# Nanobody variants on a loop-rich face of ureidoglycolate hydrolase

The surface this nanobody covered, on ureidoglycolate hydrolase from the Rhizobium/Agrobacterium group, consisted mostly of loops, with a few helical residues alongside. It presented exposed backbone, several acidic side chains, a tryptophan and an arginine. All structures and binding effects described here were computed, not measured.

Target sequence: MISIVPQPLTQETFAPYGLVSGLTEVGSLLIEDAFGATEDAQKPVLQVVKIASPQQIVVIKQLEAHPFSAQTFLPLDMAPSLIVVCDWNGTEGPDVATLKAFVARPDQIITYHRGVLHHKITPLAALATFAMAMRQTGRGGDTVIYELGEPVGVDPSV

Starting nanobody: QLQLVESGGGLVQAGGSLRLSCTASGRPHTMGWFRQGPGKEREFVARINGRTDRIYYADSVKGRFTISRDNAKNTLYLQMNSLKSEDTAVYYCAASDGAFGPRAQYYDSWGKGTRVTVSS

Predicted structure:
């Protein structure tokens, strides 16, 4: 199984794929580009998810993309997370050779640009809660799933 | 919505070459070329991701066509070599503000097309 090593999540390294935001001081944060969406994705969605992650090595078996909207995740309980992104190939799927992995700090908010291939949000803690915001079409098809031919391992402990 | 204007189409003999150009009114995330042959559905030809610079080609053109861009001129190019009769089509420039692969439905902006005819 091919294995990749994550790097720290920073705006500089994540910029091709989206935005990294966060508050470190008293104040407010405005994420102006959080809702980049097509005209037919007019339904705003705010979702709260609780996720268990008992694994020490994360095995990437599938990726997803959201063709009609950007997608934002906000950690609600200060868990770090694994972020995995990938470019599209020329035949409507992931170009696995371009997979990149990042470790997000607990205070980092992630916005994926519309259409970016990514792995589902994966806490680096046994249990974590996230808020997710995006727009949806209301007709389905807002998430497209791609299975990997061979799984890719990510070991966040290094 | 971006404005996209293609040029460079024409009549060429099989084995010949043409270079298509597409001038954009802005700098989208993804730009690419699609084509529609007589009686066929529109199909993907090539694209470049403007943020990663990664380039992809349809299998039918790989090795013969080269996509490139000039960021100073906001211009996308398609160099077409070793042309075959099967390459006869209207070629469309397309763009999206998102990161996408070959599905035409995900591209937000389209040119009017430029016709390429390859004669035997």
């Amino acid at each position: 199984m091919i294995s990749i090593v994550p790097q720290p999540l920073t705006q500089e390294t994540f910029a091709p794929y989206g935005l990294v935001s966060g508050l470190t001081e008293v104040g407010s944060l405005l994420i102006e580009d959080a809702f980049g969406a097509t005209e037919d994705a007019q339904k705003p969605v705010l979702q709260v998810v609780k996720i268990a992650s008992p694994q020490q090595i994360v095995v990437i078996k599938q990726l997803e993309a959201h063709p009609f909207s950007a997608q934002t995740f906000l950690p609600l309980d200060m868990a770090p997370s694994l972020i995995v992104v990938c470019d599209w190939n020329g035949t409507e799927g992931p170009d696995v050779a371009t997979l990149k992995a990042f470790v997000a700090r607990p205070d980092q908010i992630i916005t994926y640009h519309r259409g970016v291939l990514h792995h589902k949000i994966t806490p680096l803690a046994a249990l974590a809660t996230f808020a997710m915001a995006m727009r949806q079409t209301g007709r389905g098809g807002d998430t497209v799933i791609y299975e990997l031919g061979e799984p890719v391992g990510v070991d966040p402990s290094v | 919505q971006l404005q996209l204007v293609e040029s460079g189409g024409g009549l060429v003999q099989a084995g010949g070459s043409l270079r298509l150009s597409c001038t954009a009114s802005g700098r989208p995330h993804t730009m690419g070329w699609f084509r529609q042959g007589p009686g066929k559905e529109r199909e993907f030809v090539a694209r470049i991701n403007g943020r990663t610079d990664r380039i992809y080609y349809a299998d039918s053109v790989k090795g013969r066509f080269t996509i490139s861009r000039d960021n100073a001129k906001n211009t996308l190019y398609l160099q077409m070599n070793s042309l075959k009769s099967e390459d006869t089509a209207v070629y469309y420039c397309a763009a999206s503000d998102g990161a996408f692969g070959p599905r035409a439905q995900y591209y937000d902006s389209w040119g009017k097309g430029t016709r390429v005819t390859v004669s035997s």

Residues are numbered sequentially along each chain, not by an antibody scheme. In the starting model, the binder's CDR2 region lay against target P16 and the loop from D87 to D95, while CDR3 reached target P67, F68, E92 and R114. Each variant was made from the incumbent, the best design up to that point.

## 1. F100V

The F100V variant was predicted to bind more tightly than the starting design and became the incumbent. In CDR3, the phenylalanine had rested against target P67, R114 and G115. Valine only grazed P67, W88 and R114, and binder P102 came away from target T91. Lost contacts do not explain a gain, though the ring may have been too bulky to sit comfortably here.

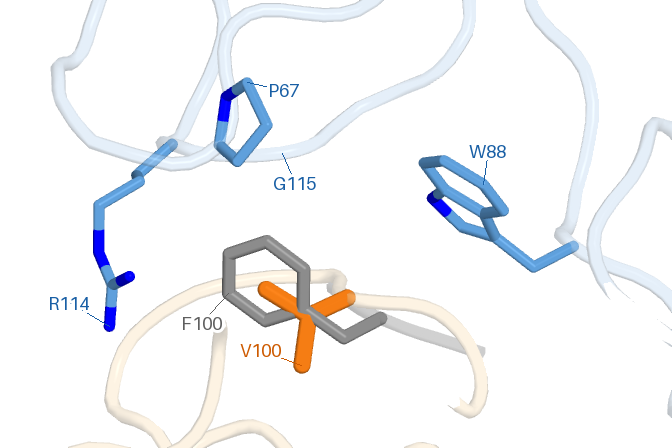
F100V beside target P67, W88, R114 and G115, with the old side chain in gray, the new one in orange and target residues in blue. The close-ups each come from a single predicted structure, whose polar contacts are dashed; the text counts only contacts that most of the models share.

## 2. A99S

Carrying A99S, the binder was computed to be about as good as the incumbent, so alanine stayed. Both residues made a backbone-to-backbone hydrogen bond with target R114 and touched V116. Serine gave up a backbone hydrogen bond to target W88 but added contact with G115, while binder T52 and P102 settled against target D87 and T91, respectively. These changes may have cancelled out.

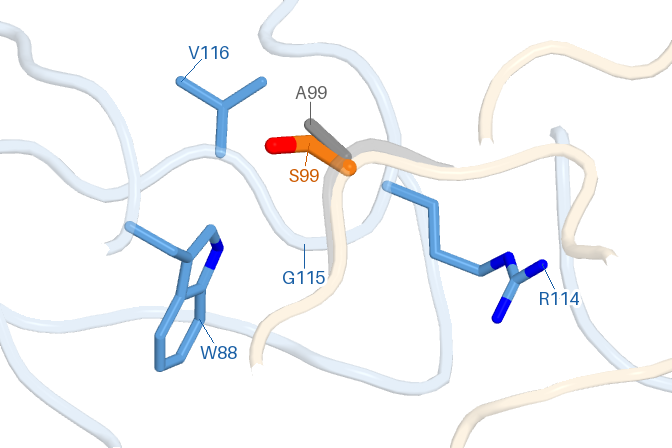
A99S with target W88, R114, G115 and V116.

## 3. V100Y

V100Y severely hurt predicted binding and was dropped. Where valine had made only glancing contact, tyrosine lay against target R114 and G115 and hydrogen-bonded to R114, including its backbone. Meanwhile binder R51 lost its hydrogen bond to target H113, and binder Y106 left target F68. Both aromatic residues had now fared worse than valine, suggesting that accommodating a ring cost more than its contacts returned.

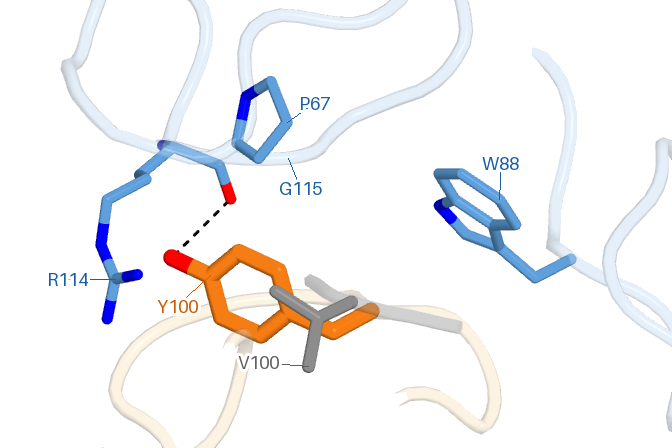
V100Y with target P67, W88, R114 and G115.

## 4. P102L

The modelled affinity with P102L fell far below the incumbent's, and proline was retained. This CDR3 proline had sat against target E92. With leucine, the binder could not be placed reliably, so there were no new contacts to interpret. A lack of room for the larger side chain is one possible reason.

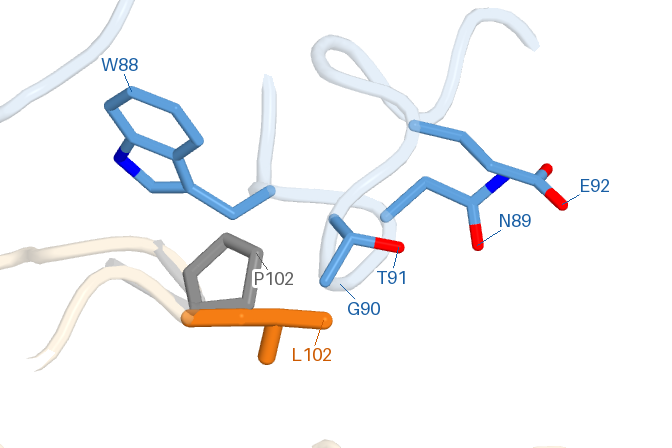
P102L with the target loop from W88 to E92.

## 5. R47K

The R47K variant was predicted to bind less tightly than the incumbent and was set aside. At the start of CDR2, arginine had leaned on target W88 and hydrogen-bonded to the backbone of W88 and N89. Lysine kept the charge but hardly reached either residue. The site probably depended on the reach and hydrogen-bond donors of the guanidinium group.

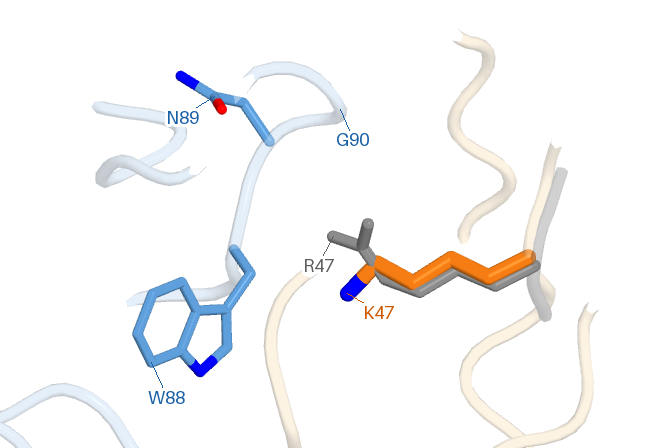
R47K with target W88, N89 and G90.

## 6. R51K

With R51K, the binder was expected to be about as strong as the incumbent, which stayed unchanged. This CDR2 arginine had touched target P16 and H113 and hydrogen-bonded to the histidine. Lysine kept only the P16 contact, so the interaction with H113 appeared to bring little net benefit.

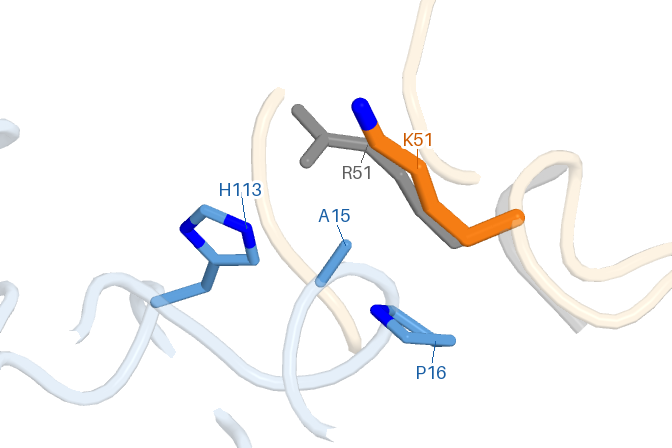
R51K with target A15, P16 and H113.

## 7. Y56H

Y56H greatly weakened computed binding and was not kept. On the far side of CDR2, tyrosine had stretched along target D87 through G90 and on to D95, hydrogen-bonding to D95 and the W88 backbone. Histidine preserved the backbone bond and the contacts from W88 to G90, but reached neither aspartate. The longer, hydroxyl-tipped side chain seemed important for spanning this loop, and renewed contact between binder P102 and target T91 did not compensate.

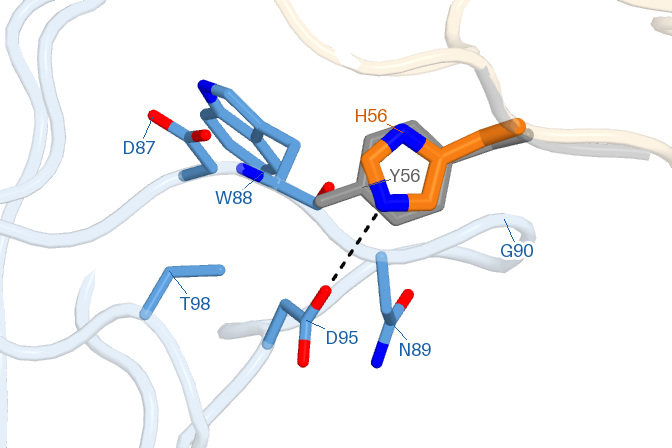
Y56H with target D87, W88, N89, G90, D95 and T98.

## 8. R103L

The predicted affinity with R103L roughly equalled the incumbent's, and arginine remained. In CDR3, leucine still lay against target E92 but could not form arginine's salt bridge to it. Binder P102 gained contact with target G90 and T91, whereas binder F44 left G90 and binder D97 lost its salt bridge to target R114. Either the charge pair with E92 was worth little, or the new packing offset its loss.

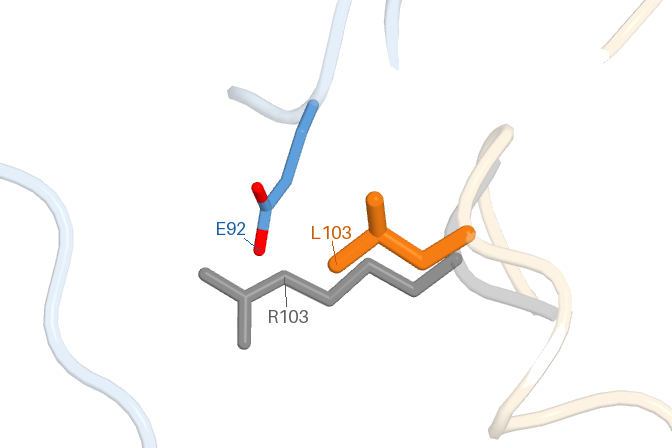
R103L with target E92.

## 9. R47I

The R47I variant bound less tightly than the incumbent in the prediction and was discarded. Isoleucine made no persistent contact with the target, forfeiting arginine's hydrogen bonds to the W88 and N89 backbone. Binder Y56 also lost its hydrogen bond and packing with target D95. As with lysine, the likely problem was that the replacement could not engage the loop's backbone.

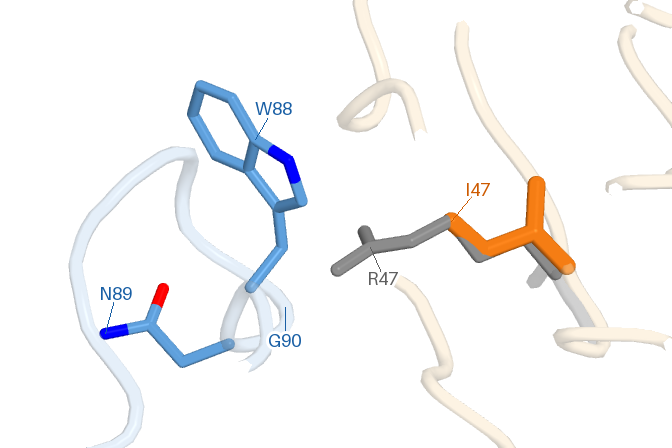
R47I with target W88, N89 and G90.

## 10. R51G

Carrying R51G, the nanobody was predicted to be a stronger binder, making F100V+R51G the incumbent. Glycine gave up arginine's contacts with target H113 and only brushed P16, while binder H29 in CDR1 gained a hydrogen bond to the P16 backbone. Since lysine had changed little, the benefit may have come from shedding a long, charged side chain or from giving the CDR2 turn more freedom.

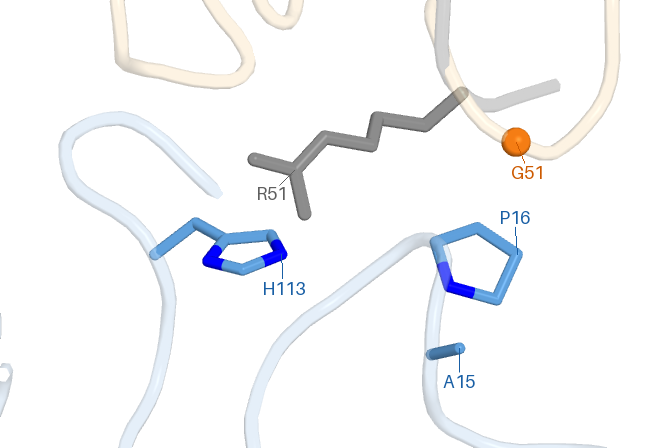
R51G with target A15, P16 and H113.

## 11. S96T

S96T hurt modelled binding, so serine was kept. Both residues, near the start of CDR3, hydrogen-bonded to target R114. With threonine, however, binder D97 lost its salt bridge to R114, and binder H29 lost its bond to the target P16 backbone. The extra methyl group may have nudged the surrounding loops, although the contacts did not establish which change mattered.

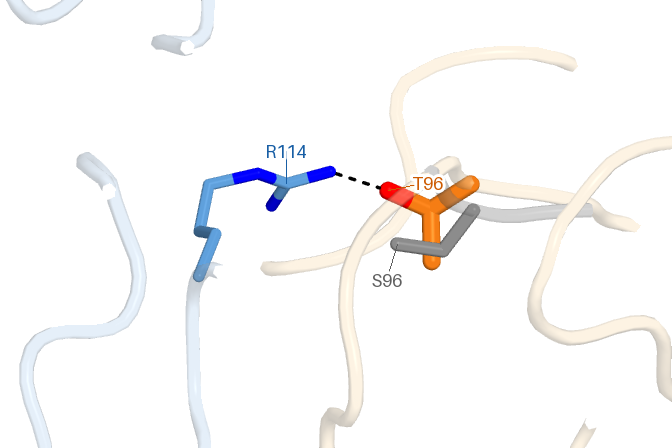
S96T with target R114.

## 12. P102A

The computed affinity with P102A exceeded the incumbent's, and F100V+R51G+P102A took its place. Proline had touched target G90, T91 and E92. Alanine kept the T91 and E92 contacts and added a hydrogen bond from its backbone to E92. Binder T52 also engaged target D87, and binder A99 met target G115. The gain came despite the loss of links from binder H29, D97 and A99 to target P16, R114 and W88, respectively.

Replacing proline frees a backbone NH, which plausibly suited the nearby glutamate. Leucine had that NH too, so alanine's small size probably mattered as well.

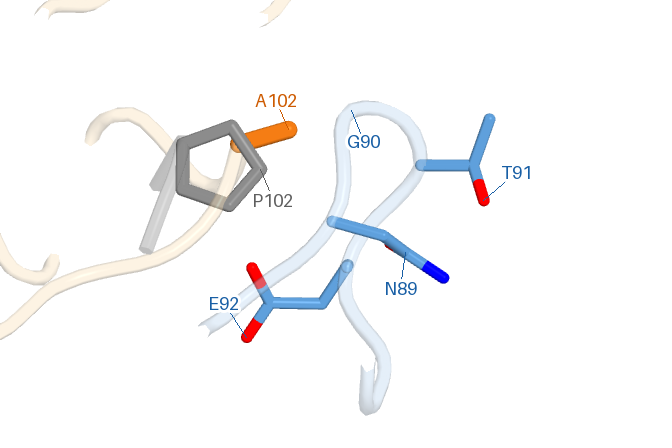
P102A with target N89, G90, T91 and E92.

## 13. R103P

The R103P variant was predicted to bind far less tightly than the incumbent and was rejected. Proline still touched target E92, but arginine's salt bridge and backbone hydrogen bond were gone, and binder A102 lost its own hold on E92. Leucine had been tolerated here in an earlier incumbent, so charge alone was an unlikely explanation. More probably, proline's missing NH and constrained backbone disrupted this stretch of CDR3.

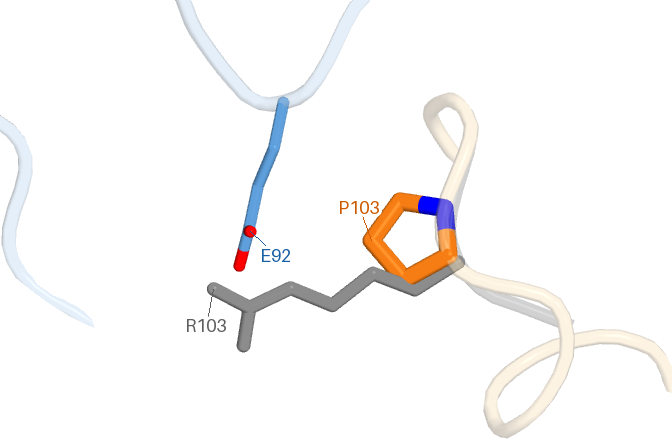
R103P with target E92.

## 14. T52V

With T52V, the binder was expected to be much weaker than the incumbent, and threonine stayed. In CDR2 it had nestled against target P16, Y17 and D87, hydrogen-bonding to D87. Valine, similar in shape but lacking the hydroxyl, scarcely met P16 and D87. Binder Y56 gained a bond to the target W88 backbone, but binder A102 and R103 lost their backbone bonds to target E92. The hydroxyl may therefore have helped seat the wider interface.

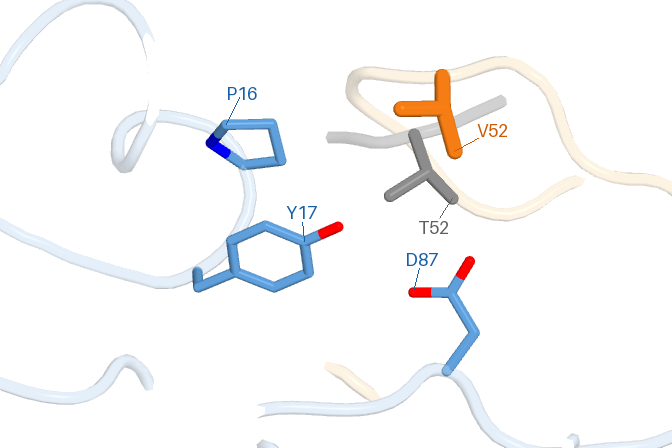
T52V with target P16, Y17 and D87.

## 15. D108Y

D108Y sharply reduced predicted binding and was not carried forward. Near the end of CDR3, aspartate had formed a salt bridge with target R114, which tyrosine merely skimmed. The whole binder shifted: its F44 left target G90, and its T52 left target P16 and Y17. New polar links from binder R54, Y56 and D97 to target D95, W88 and H113, respectively, did not make up the difference. The original charge pair probably helped fix the binder's orientation.

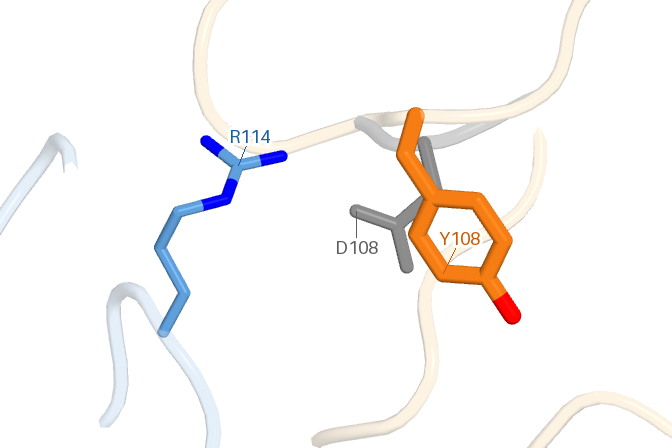
D108Y with target R114, the old binder superimposed on the new pose.

## The best design and what the target wanted

The best design overall was F100V+R51G+P102A. It was predicted to bind far better than the start, and its interface was modelled with confidence.

Final nanobody: QLQLVESGGGLVQAGGSLRLSCTASGRPHTMGWFRQGPGKEREFVARINGGTDRIYYADSVKGRFTISRDNAKNTLYLQMNSLKSEDTAVYYCAASDGAVGARAQYYDSWGKGTRVTVSS

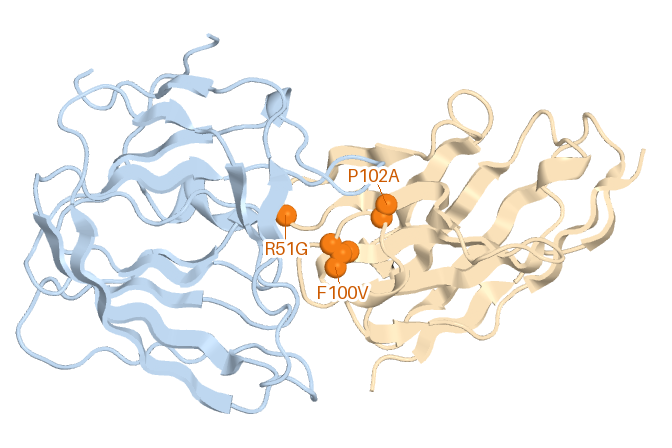
The final complex, with the target in pale blue, the binder in pale orange and side chains that differ from the start as orange spheres.

The predictions favored specific polar partners for the target's loops. On the binder, these were arginine at 47 for the backbone of target W88 and N89, threonine at 52 for target D87, and tyrosine at 56 to reach target D95. Target R114 was best served by binder serine at 96 and aspartate at 108, together with the backbone at 99, where alanine and serine did about equally well.

Elsewhere on the binder, the predictions favored small residues: glycine at 51, valine at 100 and alanine at 102. At 102 and 103, a backbone able to hydrogen-bond to target E92 seemed more valuable than side-chain charge.

The changes to avoid, on these predictions, were aromatic rings at binder position 100, leucine at 102, proline at 103, and replacement of the polar anchors at 47, 52, 56, 96 and 108, even by changes as conservative as R47K, T52V or S96T.